The target is a zinc/iron-chelating domain-containing protein from Gloeocapsopsis.

Target sequence: MATWHCVKQCGACCNLDPADRPDIEDYLSPAELELYFSMVGENGWCINYDRVTRECRIYPDRPRFCRVEPAIFQEMYSIFPEELNDFAIECCQQQISGVYGDRSLEMLRFEQATKD

Starting nanobody, numbered sequentially along the chain: DVQLVESGGGVVQPGGSLRLSCVASGYGVRHFTMGWYRQAPGKEREKVAHINTGGDTDYADSAKGRFTISRDESKNTVYLQMNSLRPEDTAAYYCRASSFWGRFEYWGQGTLVTVSS

Modelled complex:
């Protein structure tokens, strides 16, 4: 059984490159869109992403669209609570694959960390 | 992997109607932004309609009032009902699925619509 949790020093969700999200208006409110674009930094990386530590500087205070939480995923993706675990794993895998690649160290770490 | 297969294209007279279908496999259509795009020969591919995960729809100006996007989760299918067709609607029509996460989008191979006398 795989169990989702956020893998430290992954960083994949901090790549906010708008070119990768052409349908972002379908997921975010106008206010959230403004916040999202204000966070987009050099080469698409979030301005709050610390490249040395590979951590988000505002992790406890992340905006809604950066969190894996039951109510948020239900609102954004129509995911019921019992579906959250498997869907969150898939979302993270897709993001890691897009940023780092399918055979990356980051993917290996994520898959090992989500095993039982 | 998500695979998308379109059907329902054909030849129809001006003023006619067609319903396009896009059957998905892999993941359910409710969890993605689903859309229809079209490309006429020599033209850029253009958006026709989108339906988001909450069921909200958005249409290109050329489609408003004539086309309706919908989905049937039980058949994992997205539809484009096209009414009052015009010759300028002649194009290859493509189904698209995209997510907020990752860099992946998925396209079908397309279905041809020809509107002519």
């Amino acid at each position: 059984m795989a169990t989702w949790h956020c893998v430290k020093q992954c960083g994949a969700c901090c790549n906010l490159d708008p070119a990768d999200r052409p349908d972002i208006e379908d997921y975010l409110s106008p206010a959230e869109l403004e916040l999202y674009f204000s966070m987009v930094g050099e080469n698409g990386w979030c301005i709050n992403y610390d490249r040395v530590t590979r951590e988000c500087r505002i992790y406890p205070d992340r905006p809604r669209f950066c969190r894996v939480e039951p109510a948020i995923f239900q609102e954004m993706y129509s995911i019921f609570p019992e579906e959250l675990n498997d869907f969150a794993i898939e979302c993270c895998q897709q993001q890691i694959s897009g940023v780092y690649g399918d055979r990356s160290l980051e993917m290996l770490r994520f898959e090992q960390a989500t095993k039982d | 992997d998500v695979q998308l297969v379109e059907s329902g294209g054909g030849v129809v007279q001006p003023g006619g109607s067609l319903r396009l279908s896009c059957v998905a496999s892999g993941y359910g259509v409710r969890h993605f932004t689903m859309g229809w795009y079209r490309q006429a020969p020599g033209k850029e591919r253009e958006k026709v309609a989108h339906i988001n995960t909450g069921g909200d729809t958005d249409y290109a100006d050329s489609a408003k009032g004539r086309f309706t996007i919908s989905r049937d989760e039980s058949k994992n299918t997205v539809y484009l009902q096209m009414n009052s067709l015009r010759p300028e609607d002649t194009a290859a029509y493509y189904c698209r699925a995209s997510s907020f996460w990752g860099r992946f989008e998925y396209w079908g191979q397309g279905t041809l619509v020809t509107v002519s006398s």

All structures here are computed, and every effect on binding is a prediction that no experiment has tested.

## Binder positions 53 and 100

Should T53N/F100H go into affinity maturation? No; it is predicted to undermine binding.

T53, in CDR2, hydrogen-bonds with the target's M76 and S78 and rests against Y77. F100, in CDR3, nestles among the target's R21, I24, Y27, L28, Y36, F65 and Y77. Polar histidine may suit that largely hydrophobic pocket poorly, but the variant cannot be placed reliably, and either substitution could be responsible.

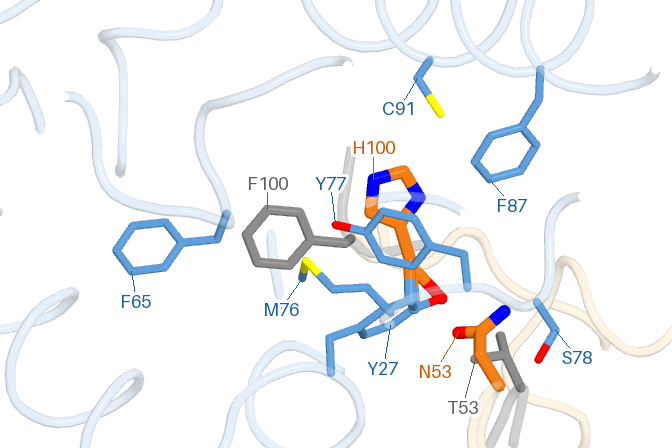
T53N/F100H near target Y27, F65, M76 and Y77, with old side chains gray, new ones orange and target residues blue. The close-ups each come from a single predicted structure, whose polar contacts are dashed; the discussion ignores those that don't recur across predictions.

## Positions 98 and 103

What does S98R/R103E do to predicted affinity? It lowers it sharply.

In CDR3, S98 hydrogen-bonds to the target's D23 and Y27, while R103 forms a salt bridge with target D20. Arginine may crowd the serine's site, and glutamate could repel D20. Both are inferences, since the variant's binding mode is uncertain.

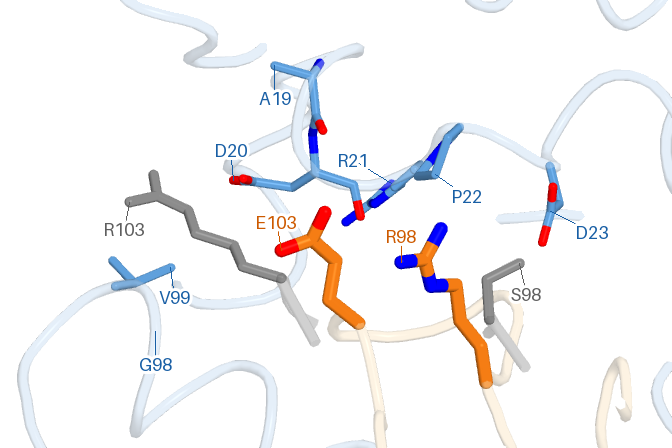
S98R/R103E near target D20, D23 and G98.

## Positions 98 and 106

Should we expect S98L/Y106F to bind worse than the best design so far? Yes, much worse.

Leucine cannot make the side-chain hydrogen bond from S98 to target D23. Y106, at the end of CDR3, only grazes target Q94. That casts suspicion on S98L, but the pair is not separated and gives no dependable structure.

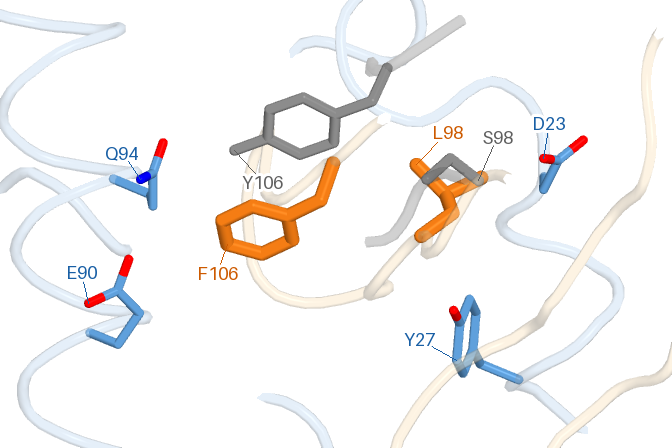
S98L/Y106F near target D23, Y27, E90 and Q94.

## Position 98 alone

True or false: S98K would cost the binder some binding. True, by prediction.

Lysine might seem a natural partner for the target's acidic D23, yet this variant also lacks a convincing bound arrangement. Together with the arginine and leucine variants, it suggests that the site needs a small hydrogen-bonding side chain.

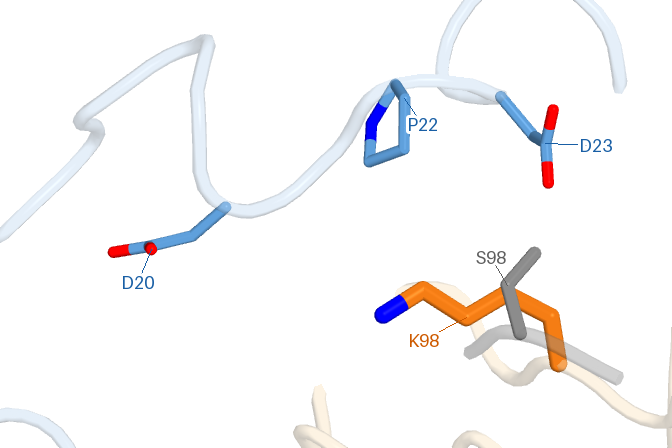
S98K near target D20, P22 and D23.

## Positions 30 and 100

Does R30L/F100I belong in affinity maturation? No; it appears to weaken modelled binding.

R30, in CDR1, lies against target F80 and hydrogen-bonds to the backbone of S78, a bond leucine's side chain cannot make. Isoleucine may fill the pocket around F100 less well than a ring does. With the complex unresolved, we cannot say which matters.

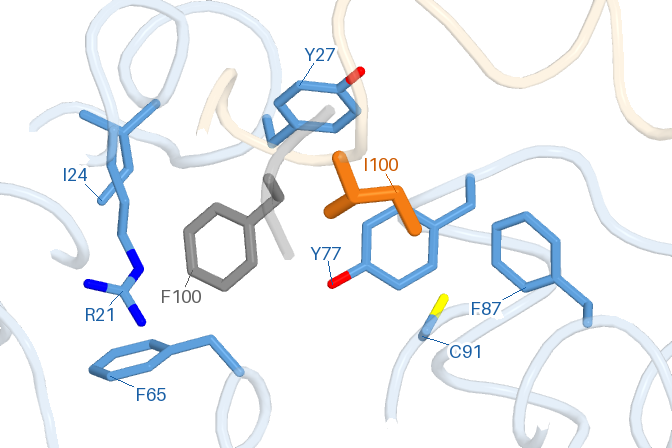
F100I near target I24, Y27, F65 and Y77.

## Position 103 alone

What does R103I do to affinity? Nothing meaningful; predicted affinity holds steady.

Isoleucine gives up the salt bridge to target D20 and a hydrogen bond to the backbone of G98. It still packs against both and adds V99, which may compensate. A positive charge seems dispensable here, but without a gain we keep the starting design.

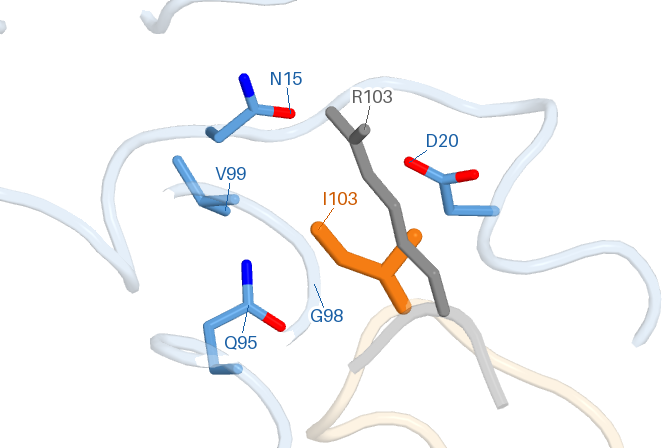
R103I near target D20, G98 and V99.

## Positions 100 and 102

Would F100W/G102S bind worse than the best design so far? Yes, the prediction is worse.

Tryptophan may be too large for the pocket that holds F100. G102, also in CDR3, bonds through its backbone to target Q95, and a side chain could disturb that close approach. The variant's placement is too doubtful to confirm either idea.

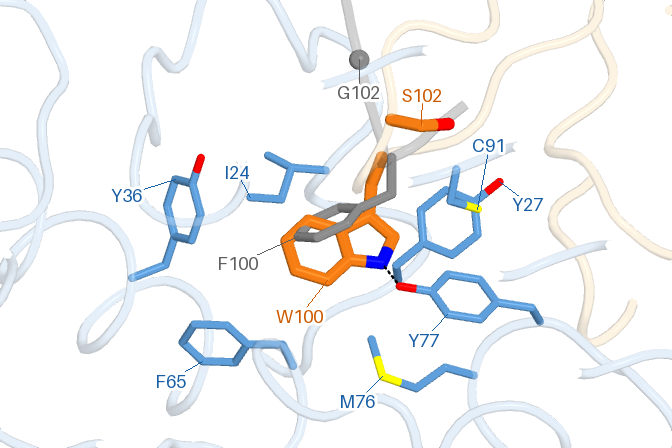
F100W/G102S near target I24, Y27, Y36, F65 and Y77.

## Positions 53 and 99

True or false: T53P/S99F would give up some binding. True, a loss is predicted.

Proline lacks both the hydroxyl and the backbone NH that threonine offers the target's M76–S78 stretch. Phenylalanine adds bulk in CDR3, where S99 only brushes target Y27. Either could upset the fit, and no trustworthy complex emerges to tell us which.

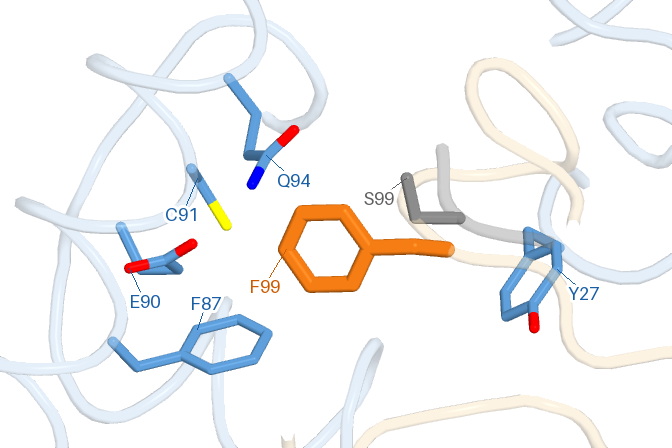
S99F near target Y27, F87, C91 and Q94.

## Position 27

Should Y27W go into affinity maturation? Yes; it is predicted to boost binding.

The binder's own Y27, in CDR1, rests only on target E90. Tryptophan hydrogen-bonds to E90 and spreads across the helical residues E83, D86 and F87 and the loop residue I79. Its larger ring probably covers surface that tyrosine leaves open. This variant becomes the best design so far.

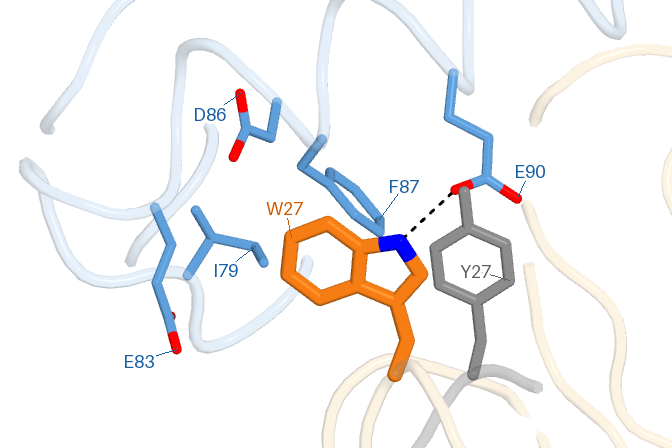
Y27W near target I79, E83, D86, F87 and E90.

## Back to position 103

What does R103H do to predicted affinity? It raises it.

Histidine replaces the salt bridge to target D20 with a hydrogen bond and still packs against D20 and G98, though the bond to the G98 backbone goes. A compact polar ring may fit better than flexible arginine while offering a bond that isoleucine cannot. The contacts alone do not establish that. We carry H103 forward with W27.

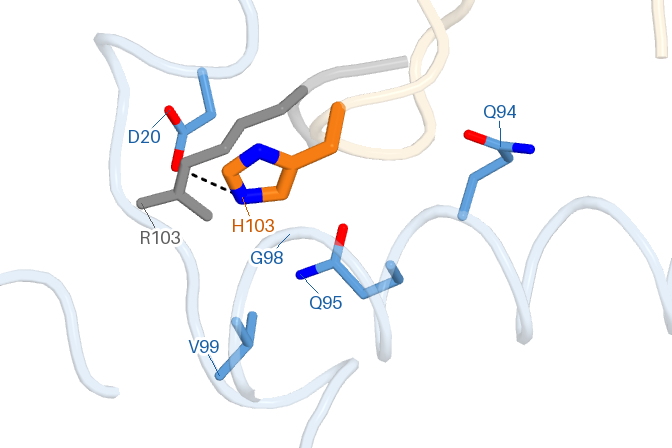
R103H near target D20, Q95 and G98.

## Position 31

Is H31W expected to bind worse than the best design so far? Yes, by a wide margin.

H31, in CDR1, hydrogen-bonds to the backbone of target Y77 and S78. Tryptophan loses those bonds, keeps touching I79 and reaches D86 and F87. Meanwhile, the binder's W27 and F32 lose their hold on F87. The new ring seems to compete with its neighbors for the same surface.

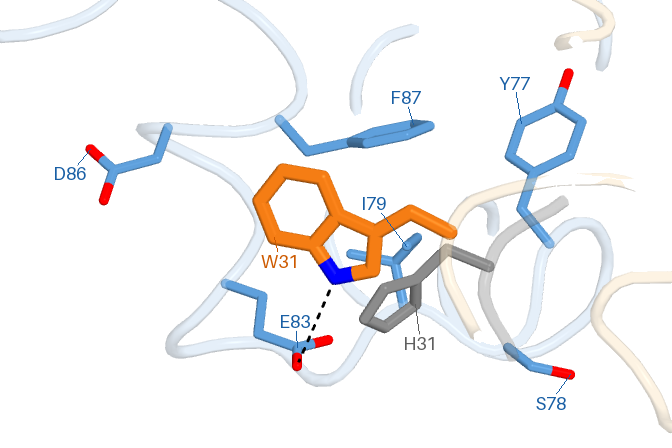
H31W near target Y77, S78, I79, D86 and F87.

## Back to position 27

True or false: W27Y would cost the binder some binding. True, and the predicted loss is large.

With H103 now present, the restored tyrosine touches target F87 and hydrogen-bonds to E90, but misses I79, E83 and D86. The binder's H31 also loses its bond to target S78. Since either ring can bond to E90, tryptophan's advantage probably lies in its wider coverage, and W27 stays.

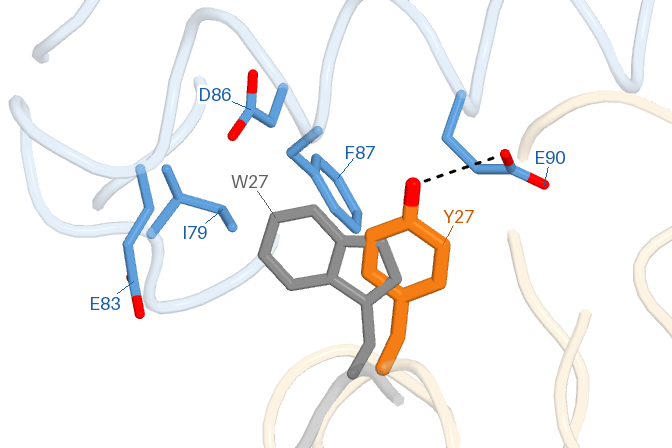
W27Y near target I79, E83, D86, F87 and E90.

## Position 100 alone

Should we take F100V into affinity maturation? No; it seems to undermine binding in the model.

Valine keeps the backbone bond to target R21 and touches I24, Y27 and Y77, but no longer reaches L28, Y36, F65 or M76. The binder's G102 also loses its bond to target Q95. Hydrophobicity alone seems insufficient when the side chain leaves the pocket partly empty.

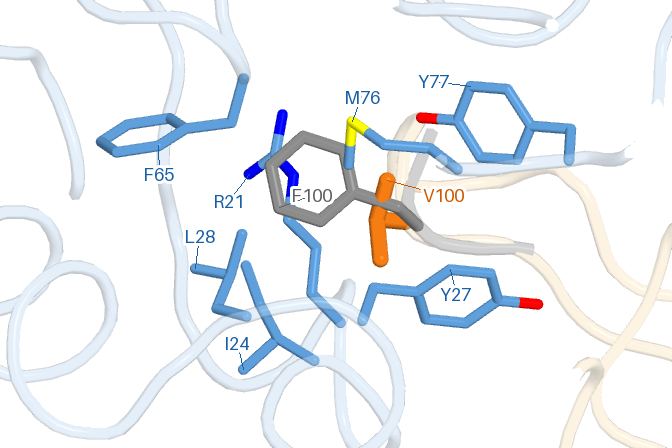
F100V near target I24, Y27, L28, F65 and Y77.

## Back to position 31

What does H31S do to affinity? The prediction is that it lowers it.

Serine keeps the hydrogen bond to the backbone of target Y77 and touches F87, but loses S78 and I79. The binder's F104 also slips off target F87 and E90. With larger and smaller replacements both faring worse, histidine seems to have the right reach for this target loop.

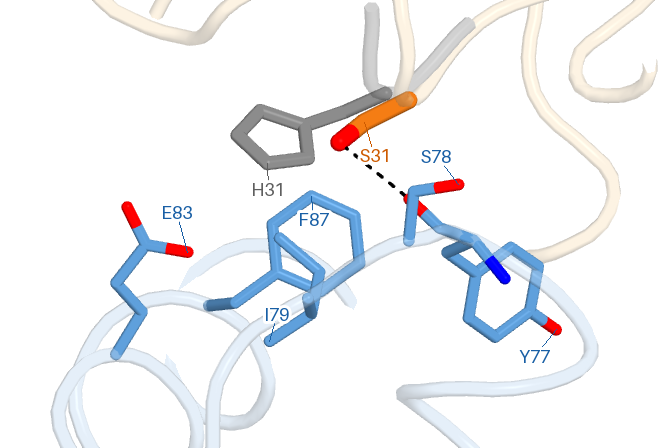
H31S near target Y77, S78, I79 and F87.

## Position 53 alone

Should T53L bind worse than the best design so far? No, it is predicted to bind better.

Leucine trades threonine's hydrogen bond to the backbone of target M76 for packing against the target's Y27 and Y77. Nearby, the binder's H50 gains a bond to target D26, while T33 loses one to target Y27. Covering the aromatic rings plausibly outweighs the lost polar contact. L53 joins W27 and H103.

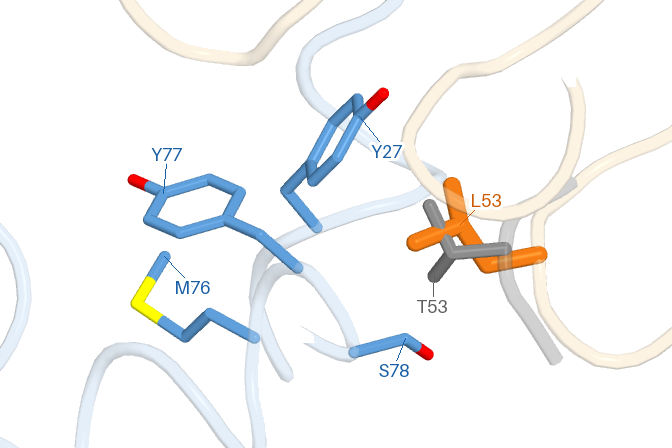
T53L near target Y27, M76 and Y77.

## Position 53 again

True or false: L53A would sacrifice some binding. True, modelled binding falls.

Alanine makes no lasting contact with the target, and the neighboring changes reverse: the binder's H50 releases target D26, and T33 regains its bond to target Y27. This suggests that leucine helps by reaching the tyrosines, which a methyl group cannot do. We keep L53.

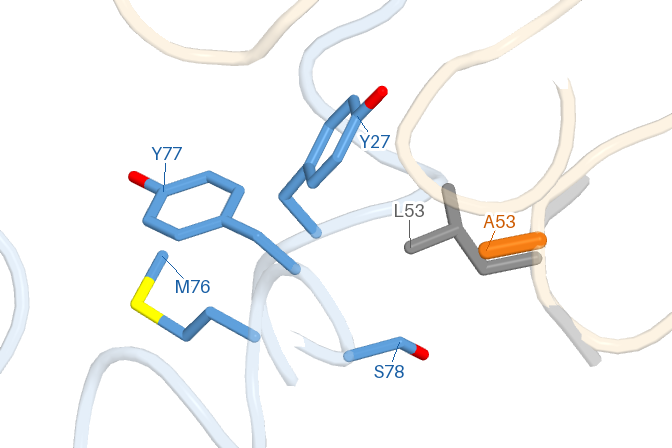
L53A near target Y27, M76 and Y77.

## Positions 96 and 106

Should R96V/Y106N go into affinity maturation? It is optional; predicted binding is essentially unchanged.

In CDR3, R96 forms a salt bridge with target D23, and Y106 now hydrogen-bonds to target E90 and Q94. Neither replacement holds a steady contact. These polar interactions may contribute little overall, perhaps because water is an equally good partner. The best design so far stands.

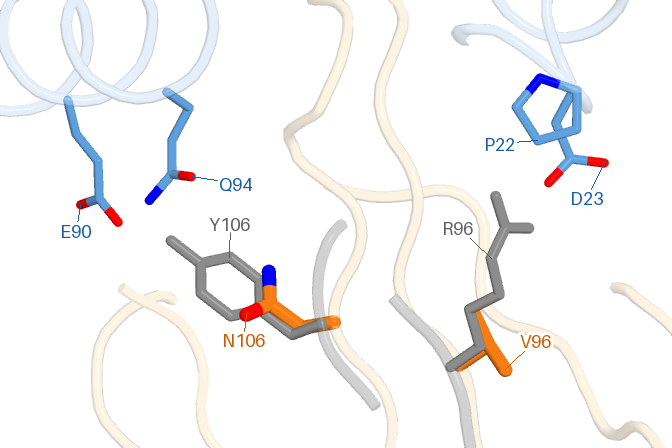
R96V/Y106N near target D23, E90 and Q94.

## Positions 100 and 106

What does F100Y/Y106N do to predicted affinity? It raises it.

Tyrosine keeps the backbone bond to target R21 and nearly all of phenylalanine's packing, losing M76. N106 gives up the bonds to target E90 and Q94. Elsewhere, the binder's R96 loses its salt bridge to target D23, and F32 leaves target F87. These contacts do not explain the gain, and it cannot be assigned to either substitution alone. We keep both.

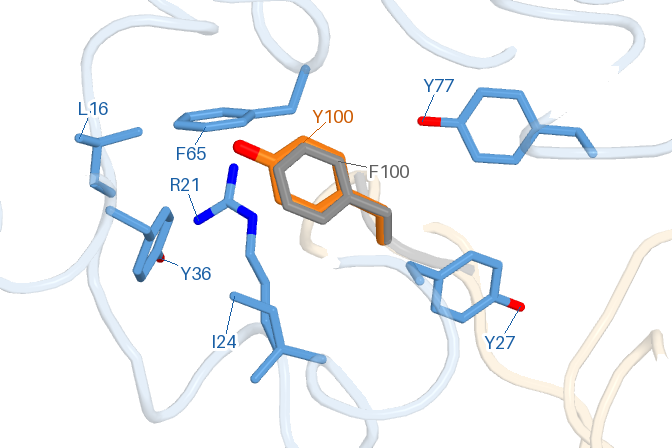
F100Y near target R21, I24, Y27, Y36, F65 and Y77.

## What this target wants

The best design overall carries Y27W/T53L/F100Y/R103H/Y106N. It has a confidently modelled interface and is predicted to bind far better than the start.

Final sequence: DVQLVESGGGVVQPGGSLRLSCVASGWGVRHFTMGWYRQAPGKEREKVAHINLGGDTDYADSAKGRFTISRDESKNTVYLQMNSLRPEDTAAYYCRASSYWGHFENWGQGTLVTVSS

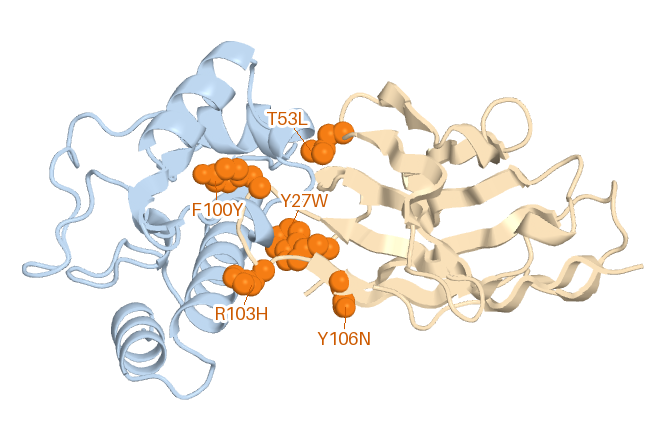
The final complex, with the target pale blue, the binder pale orange and the changed side chains as orange spheres.

The predictions favor side chains that fill the target's hydrophobic surfaces. Binder position 100 wants phenylalanine or tyrosine in the pocket lined by target I24, Y27, L28, Y36, F65 and Y77. Beside it, the binder's W101 and F104, never varied here, cover target F73, F87 and C91. Position 27 favors tryptophan across target I79 and the helix from E83 to E90, and position 53 favors leucine against target Y27 and Y77.

At the polar sites, the predictions favor fit over complementary charge: histidine at binder position 31 for the backbone of target Y77 and S78, serine at 98 for D23, and histidine at 103 for D20. The side-chain contacts of binder R96 and Y106 appear expendable.

The predictions argue against shrinking binder positions 27, 53 or 100, placing a long side chain at 98, or making 31 much larger or smaller. Histidine, isoleucine and tryptophan at 100, like glutamate at 103, fare poorly only in paired substitutions, so the case against them is less certain.